The antibody covered a patch of strands and adjoining loops on a type III secretion system chaperone from Comamonadaceae. The strands there offered mostly small and aliphatic side chains, while the loops around them were rich in acidic and polar ones.

The target sequence: MPTLDFPGLVQRYCQSVRLPSPVLDNGALCVIEPEDSSAVILAWDEERDDVVIIVPLDTRSAELDRQQAHDILCAAFVGQNLRGAAVGIDPTTGVLTLWRRLAGEAASLSRLTLDIRNTIEVAQELRR

The starting Fv: VH: QVQLVQSGAEVKKPGESLKISCKGSGYTFTDDHIGWVRQKPGKGLEWVGIINPSLSLTRYSPSFQGLVTFSADKSSSTAYLQWSSLQASDTAIYYCARRDVGGGHAGLDVWGQGTTVTVSS VL: QSVLTQPPSASGTPGQRVTISCSGGSSNFRVYEINWYQQLPATAPKLLIYNNNKRPSGVSDRFSGSKSGTSASLAISGLQSVDEADYFCAAALFFLNRHLFGGGTKLTVL

Here is the predicted structure of the unmutated complex.
């Protein structure tokens, strides 16, 4: 099976949105800032051949009460209220984090662009 | 207490196969992951990769992909590192180490004592 | 080459404070968990600092870690002869099981 050209894909994405050429760690990880104050982590899960798109939120899990946590879990059910994204807690920071996977076989510039945009927009909606 | 005990030193010739072991005790073996780390004589630490024994999921460092195989036996709480054909450049100490998944961090908190592998003609 | 750069050596005298640096090459460094390992002569490494600045149970508070921007530091206060060892930083990502070791720093206690 062909392996995803993750470095090439991310480079084309950055060029298309007029960001600087990405700096990749071992060809598999970069951080970009396509909009004001939003960091997007793009990673290549080489074992699954997926792109992982990660957007940290500003909220720490310890700041959530029971009802807020319940509501977030409901919104995340099958991704229905998060435009297909999942939500979790980054164990390093304790911060709520949106994430999604894009299968390498489906990864195109247009699909990556859409998935990044949708994830950022959900993040903006949740911060409100 | 949590321990990882590795099999004894090995002296091998190029082209021979080898399987070394790492037995965990004092914790639920399938709750956590086992990483493998190589240290060549007089050199630093190199990441070889990691296995999730519960799901038999492996992730190899790119420089080791295709050169080694990880496996685990849940019933004996033992992880294995295996070569099909050793080279002299495989001469090193090989450590296993636990990543405590429930701890929410990526640190390797418990290490085996290491297995010295010597490959010479 | 290692993504993480450490000085190959460091030294100090008993009672002093010594710092060991660990530098990343890009802003990507900010997303990694930085861990520190101590390796005493002829022994297995030991986790000294995890998650940038946390100490496992049983590790002396003379050891502290910090991380900012593109670098991290291990500080050893009240230096003792038993601290003579190799020290490795490691950059890790929990969700991808990625680990990257620095080249190591040999600490000599004069």

Residues are numbered sequentially along each chain, not by an antibody scheme. All structures and effects on binding described here were computed, and none was measured at the bench. Each variant was built on the best design so far, called the parent, and compared with it.

Light-chain L93E left predicted affinity about where it was. The CDR-L3 leucine had rested against target L29, and the glutamate did too, presumably through its methylene groups. The position seemed to tolerate a charge, but the replacement was not kept.

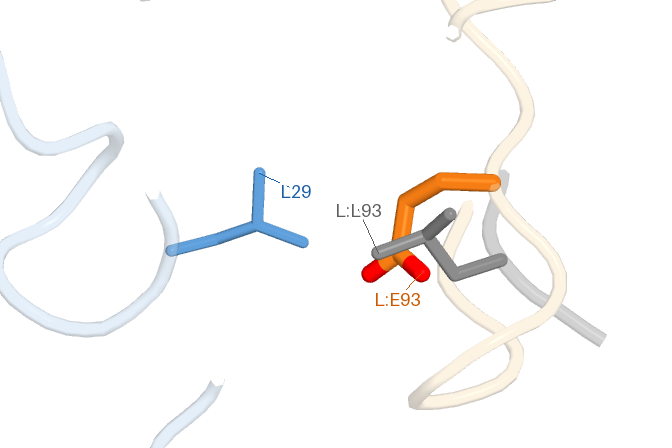
Light-chain L93E beside target L29, with the old side chain in gray, the new one in orange and the target in blue. Throughout, dashed lines are the polar contacts of just the one model drawn; the description keeps to bonds found in a majority of the models.

Light-chain Y32W, in CDR-L1, was expected to hurt binding. The tyrosine had hydrogen-bonded to target D25 while lying against D25 and L29; with tryptophan, the antibody could not be placed reliably. The missing hydroxyl or the larger ring may have been responsible, and tyrosine stayed.

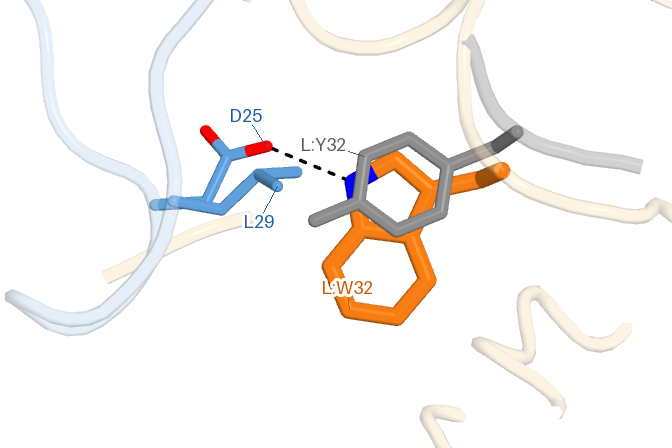
Light-chain Y32W with target D25 and L29.

With light-chain N28L, also in CDR-L1, the modelled interaction got weaker. The asparagine had hydrogen-bonded to target D25 and to the backbone of target V23, L29 and V31. Leucine is similar in size but has no amide to make such bonds, which probably explains why no dependable complex emerged. The parent stood.

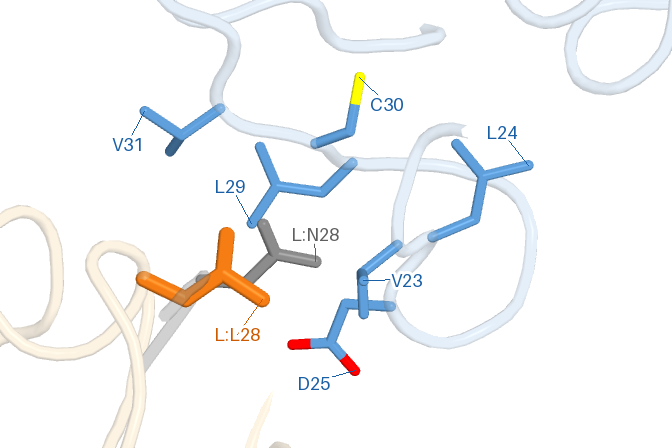
Light-chain N28L among target V23, D25, L29, C30 and V31.

Heavy-chain G103T and G104Y, combined with light-chain A92K, decreased predicted affinity. Of the original residues, only heavy-chain G104 in CDR-H3 had reached the target, grazing P91 and T92. The variant's binding mode was uncertain, so neither a contact nor a single replacement could be blamed, and the set was dropped.

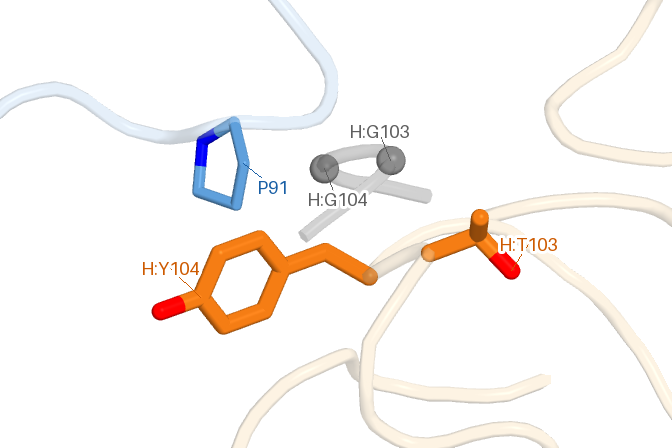
Heavy-chain G103T and G104Y near target P91.

Light-chain R98W brought a large increase in predicted affinity. The CDR-L3 arginine had only brushed target N26 and A28, whereas tryptophan lay against D25, N26, A28 and L29. A broad, rigid indole plausibly covered this stretch better than a flexible, charged side chain. Heavy-chain P62 also came to touch target N26, although light-chain N28 lost its bond to the target L29 backbone. This variant became the parent.

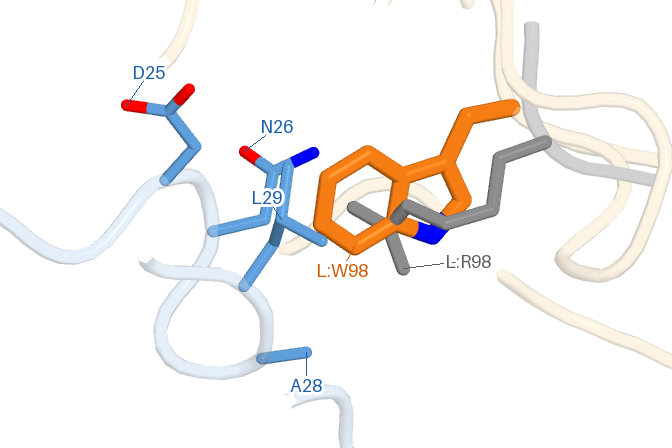
Light-chain R98W with target D25, N26, A28 and L29.

The modelled interaction got stronger when heavy-chain G104Y was combined with light-chain V31A and H99F. In CDR-L1, the valine had touched target V31 and I41, and the smaller alanine sat against L29 and I41. Neither new aromatic residue held a steady contact. Elsewhere, hydrogen bonds formed from heavy-chain N52 to target E47, heavy-chain R59 to the target N26 backbone, and light-chain S2 to target D25, while light-chain R30 lost its salt bridge to target E33. The interface may have resettled, but the credit could not be assigned to any one replacement. All three were carried forward.

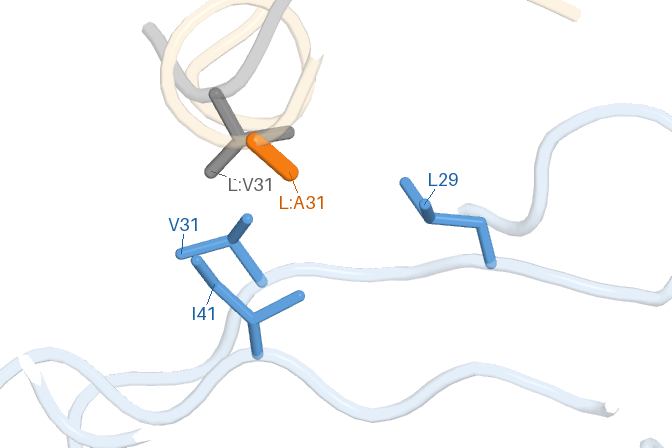
Light-chain V31A with target L29, V31 and I41.

Predicted affinity decreased sharply with light-chain F95P. The CDR-L3 phenylalanine had covered target A43, D45 and V52; proline touched A43 and I54, and the antibody shifted. Heavy-chain N52 lost its bond to target E47, and heavy-chain R59 ended up near the like charges of target R48 and R101. Removing the ring and constraining the backbone could both have contributed. Phenylalanine was retained.

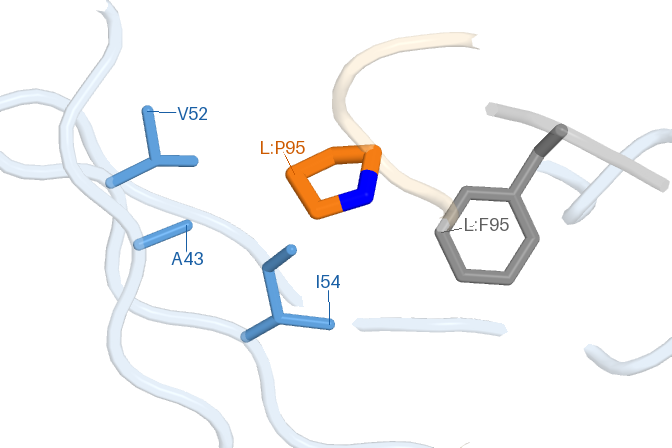
Light-chain F95P with target A43, V52 and I54, the parent superimposed on the variant's pose.

Light-chain N28L, repeated on the current parent, made the modelled interaction much weaker. Here the asparagine had bonded to target D25 and the backbone of target V23 and V31. Again no convincing pose was found without it, consistent with the amide anchoring CDR-L1, and the parent was unchanged.

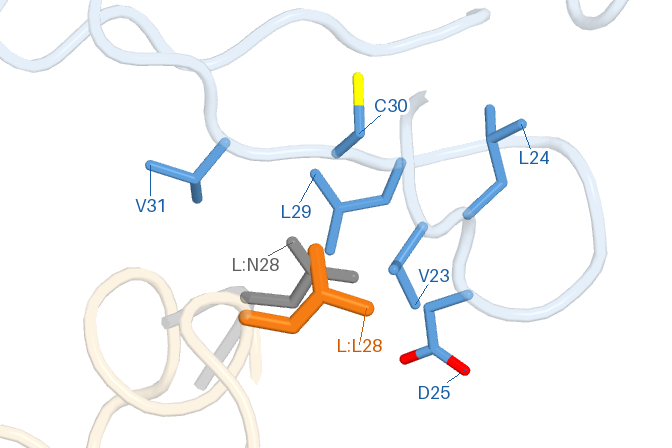
Light-chain N28L alongside target V23 to D25 and L29 to V31.

Light-chain A92G was expected to help binding. Neither residue at this CDR-L3 position made steady contact with the target. At a distance, heavy-chain H33 gained a hydrogen bond to target E47, while heavy-chain L57 eased away from that glutamate. Glycine may have let the loop adjust, though the contacts offered no direct explanation. The replacement joined the parent.

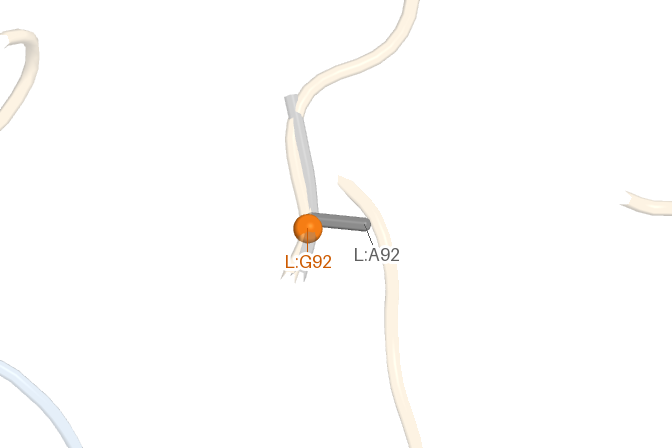
Light-chain A92G, with no target residue near enough to draw.

The reversion light-chain W98R greatly decreased predicted affinity. Arginine touched target N26 and hydrogen-bonded to its backbone, but gave up the tryptophan's packing against D25, A28 and L29. Heavy-chain R59 and light-chain Q1 also lost their bonds to that backbone. Broad coverage appeared to be worth more than the new polar contact, and tryptophan stayed.

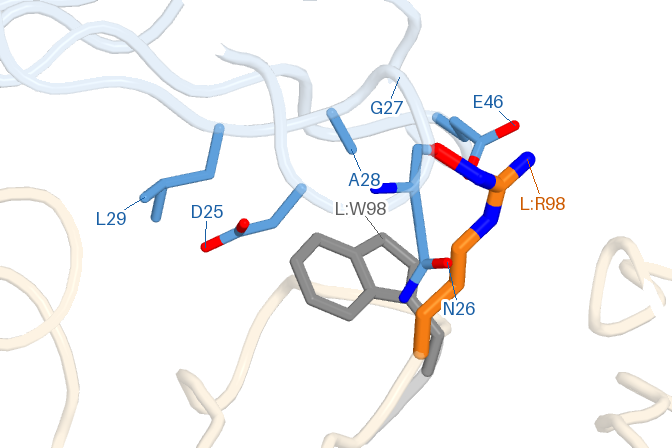
Light-chain W98R with target D25 to L29 and E46.

Together, light-chain S26M, N51L and L100H were expected to hurt binding badly. The first two positions only skimmed the target, before and after. The CDR-L3 histidine pressed against target D25 and hydrogen-bonded to it, where leucine had hardly reached. Meanwhile, light-chain Q1 lost its contacts with target D25 and N26, and light-chain S2 lost its backbone bond to D25. Histidine may have displaced the amino terminus, but it was not tested alone. None of the three was kept.

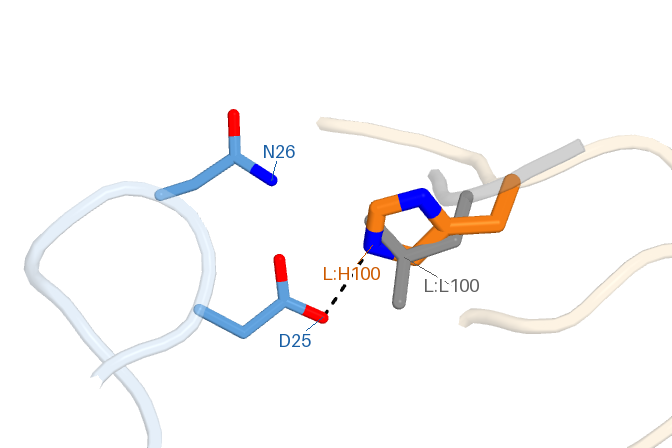
Light-chain L100H with target D25 and N26.

Light-chain E33R made little difference to predicted affinity. The CDR-L1 glutamate had sat near the like charge of target D90; arginine formed a salt bridge with D90 and a hydrogen bond to target T92. However, light-chain N52 lost its own bond to T92. That trade, or the cost of desolvating the charges, may have cancelled the benefit, and the parent remained.

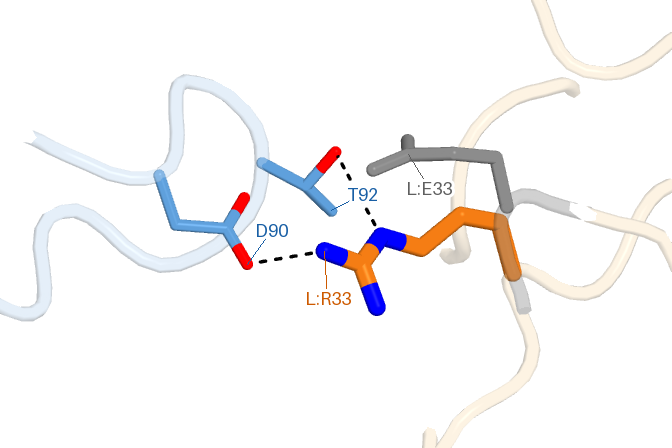
Light-chain E33R with target D90 and T92.

Light-chain F95T weakened the modelled interaction. Threonine kept the contact with target D45 but lost those with A43 and V52, suggesting that a short polar side chain could not cover this hydrophobic spot. It was discarded.

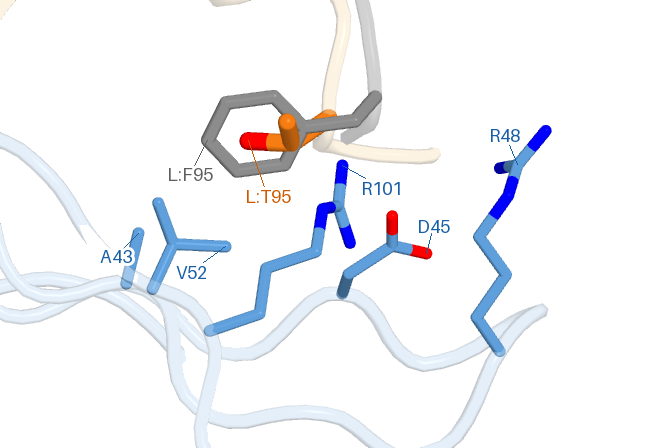
Light-chain F95T among target A43, D45, R48, V52 and R101.

Predicted affinity held roughly steady with heavy-chain L57V plus light-chain S26T and F99L. The original residues had made only glancing contact with target E47, V23 and N26, respectively, and only the touch on V23 persisted. These seemed to be mild changes at the rim, and they were not adopted.

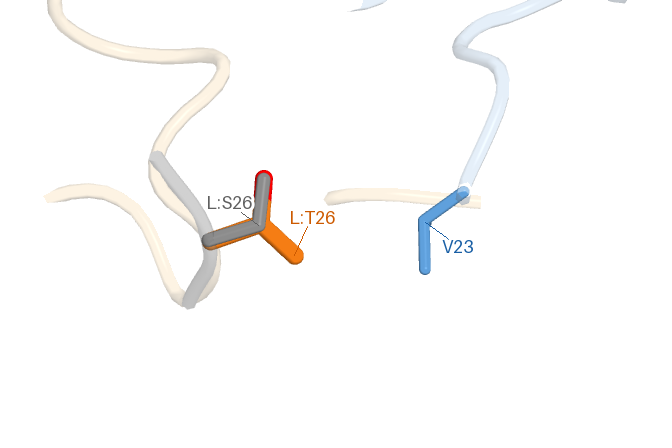
Light-chain S26T beside target V23.

The best design overall carried heavy-chain G104Y and light-chain V31A, A92G, R98W and H99F. Its interface was modelled with confidence, and its predicted affinity was far above that of the starting Fv.

Its sequence: VH: QVQLVQSGAEVKKPGESLKISCKGSGYTFTDDHIGWVRQKPGKGLEWVGIINPSLSLTRYSPSFQGLVTFSADKSSSTAYLQWSSLQASDTAIYYCARRDVGGYHAGLDVWGQGTTVTVSS VL: QSVLTQPPSASGTPGQRVTISCSGGSSNFRAYEINWYQQLPATAPKLLIYNNNKRPSGVSDRFSGSKSGTSASLAISGLQSVDEADYFCAAGLFFLNWFLFGGGTKLTVL

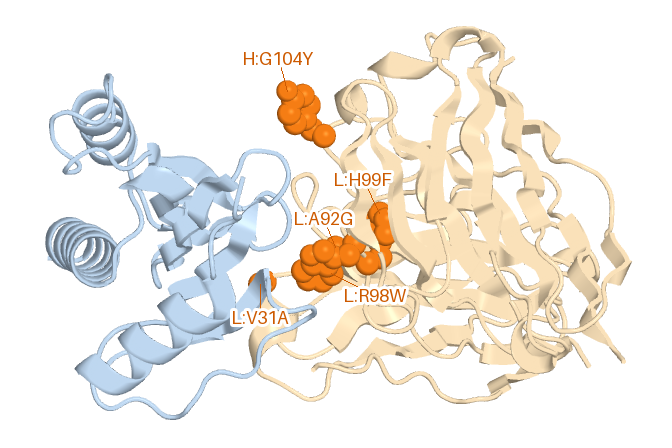
The final complex, with the target in pale blue, the antibody in pale orange and side chains that differ from the start as orange spheres.

Above all, the predictions favored a close light-chain fit to the target segment from V23 to V31. That meant an amide at light-chain 28 to bond with the backbone and D25, tyrosine at 32 against D25 and L29, and tryptophan at 98 across the stretch between them. Phenylalanine at light-chain 95 was preferred over target A43 and V52, while polar heavy-chain H33, N52 and R59 met target E46 and E47. Glycine was favored at light-chain 92, and alanine at 31 had support only as part of a combination. Reversing the charge opposite target D90 brought no clear predicted gain. The changes to avoid were removing the amide at light-chain 28, enlarging the ring at 32, and exchanging the aromatic side chains at 95 and 98 for short or charged ones, respectively.